# Side-chain chemistry at a minibinder interface with a *Methylocaldum* peptidase-domain protein

A protein surface that mixes hydrophobic side chains, charges and exposed backbone poses a problem of compensation: a binder must cover the nonpolar groups while replacing the hydrogen bonds that polar groups lose as water leaves. Here that surface belongs to the peptidase M15A C-terminal domain-containing protein of *Methylocaldum*, and its partner is an 89-residue minibinder.

Target sequence: MEAQMAPESRRTPTKAANALLTLFAILLSSPSSEASEEIGLVAGTHSLLKSQPPIAVKKGAILAGLDRRMYFALQKARRVWSRYGKLLVVTSGLDGRHKKGSLHYVGLAVDLRSRYFAPSTRRTVTRELRRNLGDEFQVIDEKHHIHVEFDP

Starting binder: SEKIIKEIKKLNKKLKKLTSKKAPKFEEYQFSPDLITYLYAENKDFAKEFLNVSDEELEKYLDMSKEDLKKSKKIMKEIKKLKKELLKQ

The predicted pose of the binder on its target:
Amino acid sequence: MEAQMAPESRRTPTKAANALLTLFAILLSSPSSEASEEIGLVAGTHSLLKSQPPIAVKKGAILAGLDRRMYFALQKARRVWSRYGKLLVVTSGLDGRHKKGSLHYVGLAVDLRSRYFAPSTRRTVTRELRRNLGDEFQVIDEKHHIHVEFDP
Amino acid sequence: SEKIIKEIKKLNKKLKKLTSKKAPKFEEYQFSPDLITYLYAENKDFAKEFLNVSDEELEKYLDMSKEDLKKSKKIMKEIKKLKKELLKQ
């Protein structure tokens, strides 16, 4: 497990004293579709896990309390962002100030970093995520982030 | 619906009290200790898969008594009931 990814030009270190690890520890797989079916090996005594793209969480974002369906959405999103060469960064979950009644407050919404996409790419990413999630989710392009909520 | 959201916010506050002070903190782009605790209480296997970590790594970051874990699971069950009610509207 030990590889880490830095979004943008910033470096995100692995956890200090560290236990958290490793992406590029590497994949024995052949084609990308076959790689997505297996769990890759991480260094040490870890399970044989094919790497999935990591999900980073911006400082201050709170995901504890996030609904399981939103974690499903993040699993889809990590694959979409990876196809466009970006580390998915969750910029907001249950944290922050939102309008009264916001689904953020109950763990039914997240904001995803999108400022590193050109506008046309951002629109394509938004459409792709919307297609992968289906109509129980609302996926809204808000320019510097993409807002996702479960609202069937 | 505002009443249900208010109650869920209260329960999430109580849950955070059980977790955030007892778990080590992570770097900015890593999962927080309270998220790890929450996912583990929900389902250990799901937590491992989502976090992409080993059993050893998960146990190392889980700094929570069995009593607090039980309390956390009870609170999460109540939140699930309230969310079901909220989504029916």

All structures and outcomes are computed from models of the interface, not measured. Each design is made from, and compared with, the best one so far, called the parent sequence.

## Peripheral contacts and the first helix

In the starting binder, Glu28 lies against target Lys58, and Leu87 against target Phe150 and Pro152. If E28D/L87I is made, binding is likely to be poorer. The variant cannot be placed reliably on the target, so contacts offer no explanation, and neither substitution can be blamed alone.

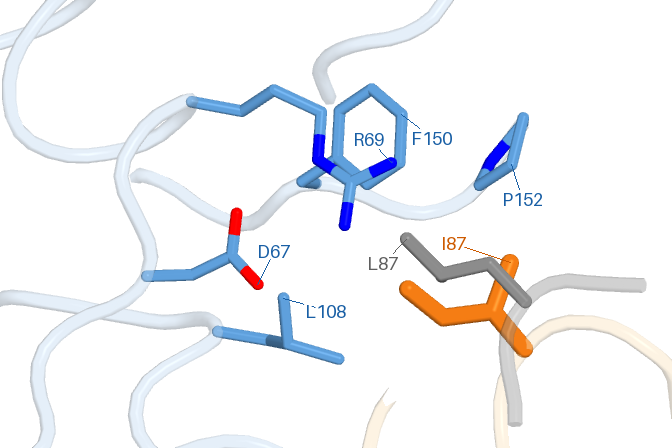
L87I near target Asp67, Arg69, Leu108, Phe150 and Pro152, with the old side chain gray, the new orange and target residues blue. These views use one predicted model apiece and draw its polar contacts as dashes; a bond that most other predictions lack is treated as absent in the text.

K9L replaces a lysine that rests on target Tyr105. The binder bearing it is predicted to underperform the parent sequence. Leucine keeps that contact, but the binder shifts, and its Ile5 and Ile8 leave target Val106. This loss may outweigh new hydrogen bonds to the backbone of target Leu94 and Lys59.

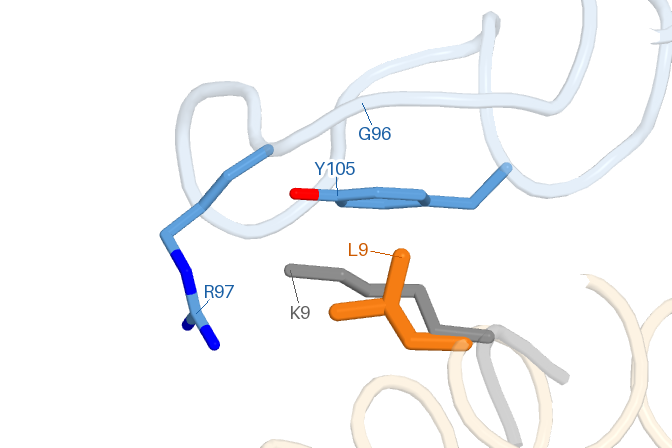
K9L with target Gly96, Arg97 and Tyr105, the old binder superposed on the new pose.

The binder is altered by N43D, at a loop asparagine with no stable partner. Its modelled grip is thereby tightened, and this design becomes the parent sequence. In an adjusted pose, binder Asp43 forms a salt bridge with target Arg68. The side chain scarcely changes size, so charge complementarity is the likely cause.

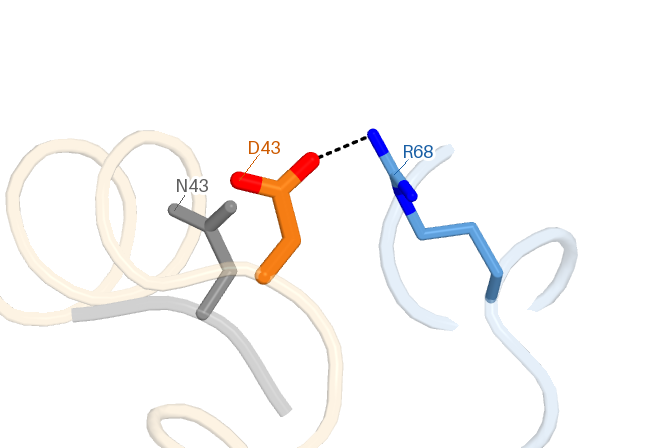
N43D beside target Arg68.

Binder Ile8 touches target Val106, and binder Asp34 touches target Ala64. The I8Y/D34N variant loses much of its predicted affinity and has no dependable binding mode. A ring too bulky for the site or the missing charge could be responsible, but the two are not separated.

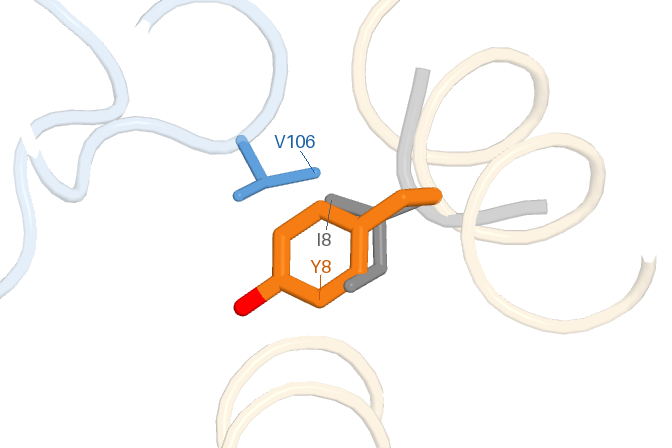
I8Y near target Val106, the variant superposed on the earlier pose.

## Connecting loops and the third and fifth helices

Neither Lys25, in a binder loop, nor Glu57, in its fourth helix, consistently reaches the target. If K25F/E57H is made, binding is likely to be far poorer. The new residues also lack partners, while the pose shifts and binder Phe31 leaves target Val57. The contacts do not explain so large a decline.

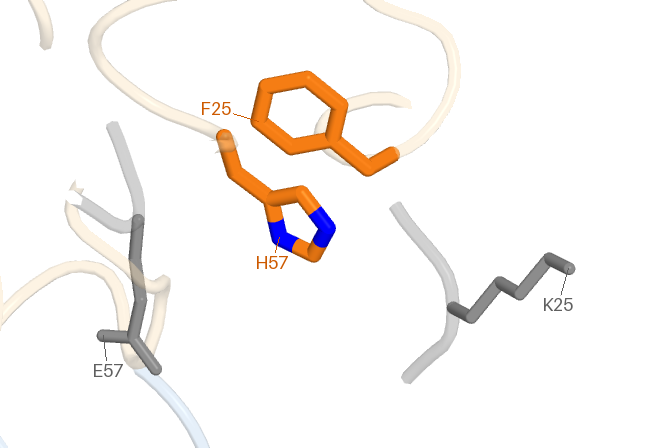
K25F/E57H, with no target residue close enough to be drawn.

K25I/E27F makes two charged loop residues hydrophobic, neither having a steady target contact. In the predictions, this binder falls far short of the parent sequence. Its placement is uncertain. Both designs that make binder position 25 hydrophobic fare badly, suggesting a preference for polarity, although each carries a second substitution.

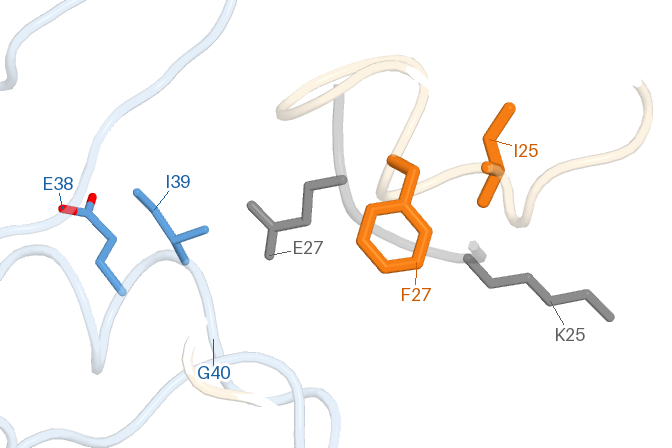
K25I/E27F near target Glu38, Ile39 and Gly40, the variant superposed on the earlier pose.

K83Q alters a fifth-helix lysine that forms a salt bridge with target Asp67. The computed grip is thereby loosened. Glutamine instead hydrogen-bonds to the backbone of target Gly65 and Val106. The binder moves, gaining contacts with target Tyr105, Ile62 and Ala64 while its first helix releases target Gly101 and Val106. In this sequence, the gains apparently fail to repay the losses.

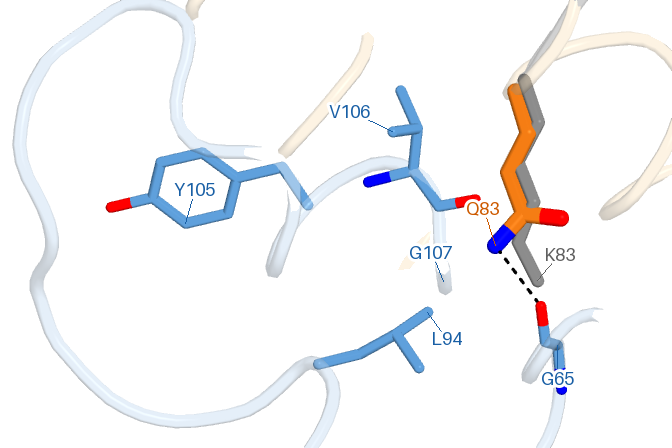
K83Q with target Gly65, Leu94, Tyr105, Val106 and Gly107.

Binder Asp43 pairs with target Arg68, and binder Phe46, in the third helix, lies against target Arg68 and Tyr71. The D43N/F46I variant suffers a large loss of predicted affinity. The salt bridge disappears, the isoleucine only grazes target Gln75, and binder Lys80 approaches the like-charged Arg68. Undoing N43D probably explains part of the loss, and removing the ring may add to it.

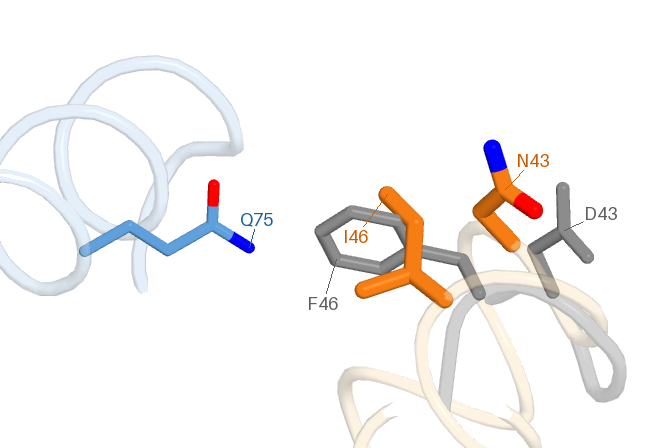
D43N/F46I with target Gln75.

Binder Lys16 brushes target Ile62, while binder Asn52 lightly contacts target Lys50 and Gln52. With K16H/N52S, binding is expected to be poorer. The histidine settles against Ile62, but the serine finds no partner, and binder Tyr29 and Phe31 slip off target Ala56 and Val57. Other contacts form, leaving the cause unclear.

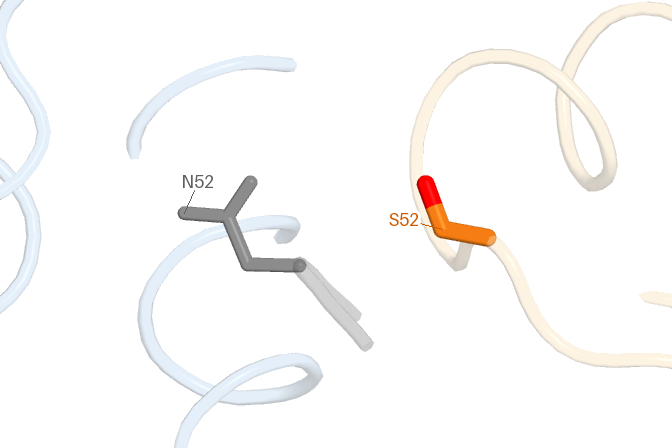
N52S, with no target residue close enough to be drawn.

S32P/V53I changes two loop residues that make no lasting contact with the target. The binder bearing it is predicted to outperform the parent sequence, and takes its place. Binder Pro32 meets target Val57 as binder Phe31 loses that contact, while Ile53 of the binder remains unengaged. Among other rearrangements, binder Glu49 gains a backbone hydrogen bond to target Gln52. Proline may stiffen the loop while supplying nonpolar surface, but neither substitution is tested alone.

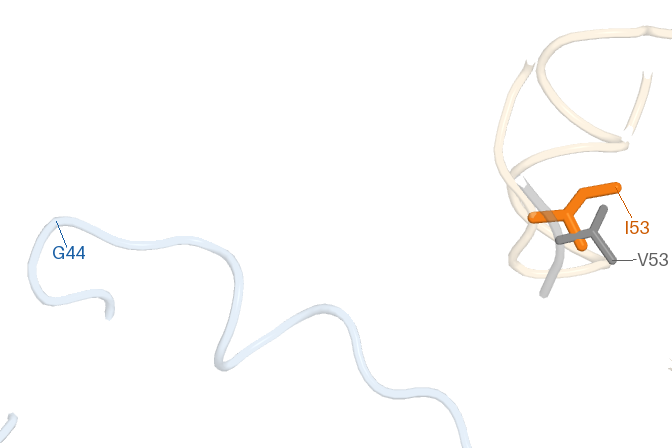
V53I near target Gly44.

The new parent sequence is altered by K83Q, at a lysine that now touches target Leu108 as well as pairing with target Asp67. Its predicted grip is greatly tightened, and the substitution is carried forward. Glutamine hydrogen-bonds to the backbone of target Gly65 and rests against target Val106. The first helix trades its contacts with target Lys100, Gly101 and Val106 for ones with Tyr105, Gly96 and Ile62. Since K83Q is unfavorable without S32P/V53I, those loop changes may allow a pose in which the exchange pays.

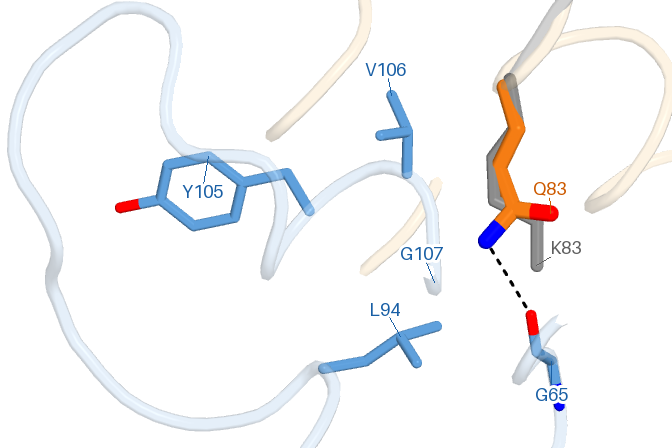
K83Q in the S32P/N43D/V53I background, with target Gly65, Leu94, Tyr105, Val106 and Gly107.

## The surfaces around target Tyr71, Val106 and Lys50

Binder Lys9 now hydrogen-bonds to the backbone of target Gly96, and binder Leu35, in the second helix, sits against target Leu63 and Tyr71. The K9N/L35Y variant is predicted to lose affinity sharply. The shorter asparagine loses the bond and merely skims target Leu94. The tyrosine keeps both of leucine's partners, but binder Tyr38 separates from target Tyr71, perhaps through crowding. Either change could be responsible.

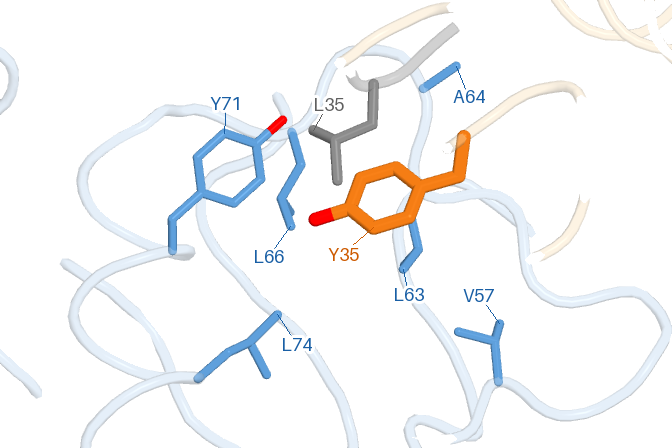
L35Y among target Val57, Leu63, Ala64, Leu66, Tyr71 and Leu74.

Leu86, in the binder's fifth helix, leans on target Val106. If L86A is made, binding is likely to be weaker. Alanine hardly reaches the valine, suggesting that a longer nonpolar side chain is needed to span the gap.

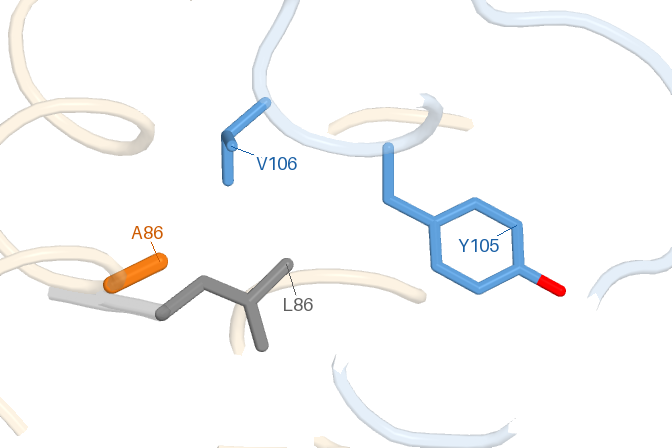
L86A beside target Tyr105 and Val106.

N52Y/E57Y replaces an asparagine that touches target Lys50 and bonds to its backbone, together with a glutamate that has no partner. The modelled binder underperforms the parent sequence by a wide margin. Binder Tyr52 still touches Lys50 but bonds to the backbone of target Ser51, and binder Tyr57 remains free. A salt bridge also appears between binder Glu28 and target Arg113, so the contacts do not readily explain the result.

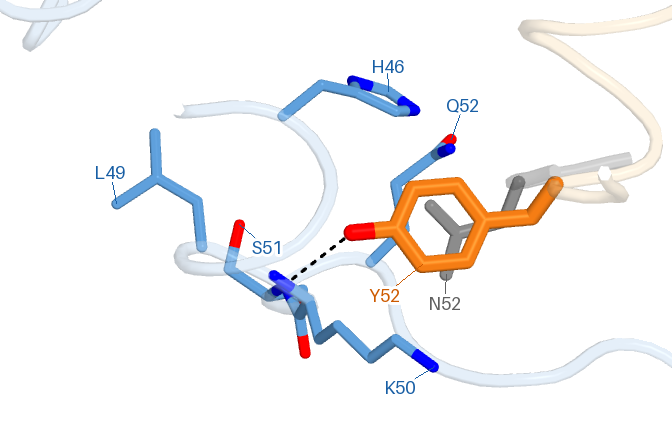
N52Y with target His46, Leu49, Lys50, Ser51 and Gln52.

Binder Phe46 lies against target Tyr71. The F46D variant shows a steep fall in computed affinity, and no trustworthy pose emerges. A carboxylate is costly to bury and cannot reproduce the ring's packing, which plausibly accounts for the loss.

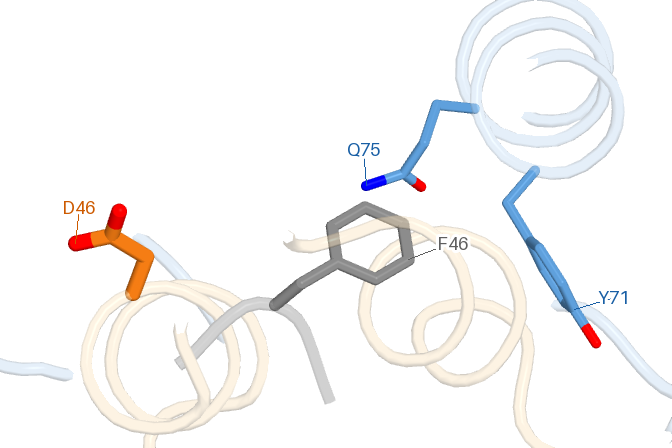
F46D near target Tyr71 and Gln75, the variant superposed on the earlier pose.

## The interface as a whole

The best design carries S32P/N43D/V53I/K83Q. Its interface is modelled with confidence, and it is predicted to bind far better than the starting binder.

Final binder: SEKIIKEIKKLNKKLKKLTSKKAPKFEEYQFPPDLITYLYAEDKDFAKEFLNISDEELEKYLDMSKEDLKKSKKIMKEIKKLQKELLKQ

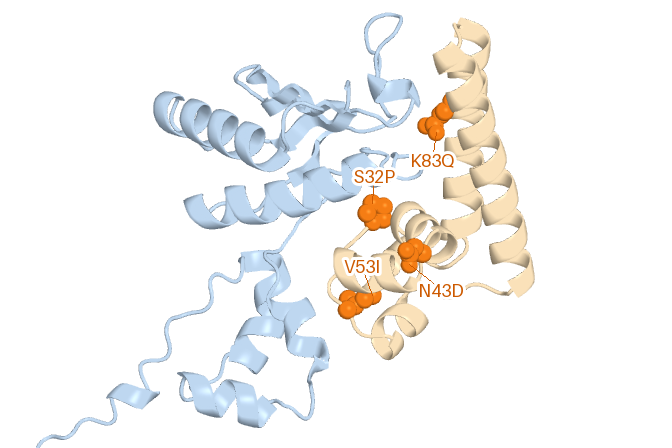
The final complex, with the target pale blue, the binder pale orange and side chains that differ from the start as orange spheres.

The predictions favor a hydrophobic center, with binder Leu35, Tyr38, Leu39, Phe46 and Phe50 gathered around target Tyr71. Smaller nonpolar patches support it: binder Phe31 and Pro32 cover target Val57, and binder Leu86 and Leu87 cover target Val106.

Around these patches, the models favor polar side chains that reach the target's backbone: binder Lys9, Asn52 and Gln83 bond to target Gly96, Lys50 and Gly65, respectively. The glutamine helps only in the design that also carries S32P/V53I, so a rejected substitution can merit another test once the parent sequence changes. Aspartate at binder position 43 is favored when introduced, although its salt bridge is not among the final design's steady contacts.

The predictions argue against placing an acid at binder position 46, shortening Leu86 or replacing Lys9 with leucine. Less certainly, because the substitutions come in pairs, they also disfavor tyrosine at binder positions 8, 35 and 52, and hydrophobic or aromatic replacements for the binder's unpartnered charges at 25, 27 and 57.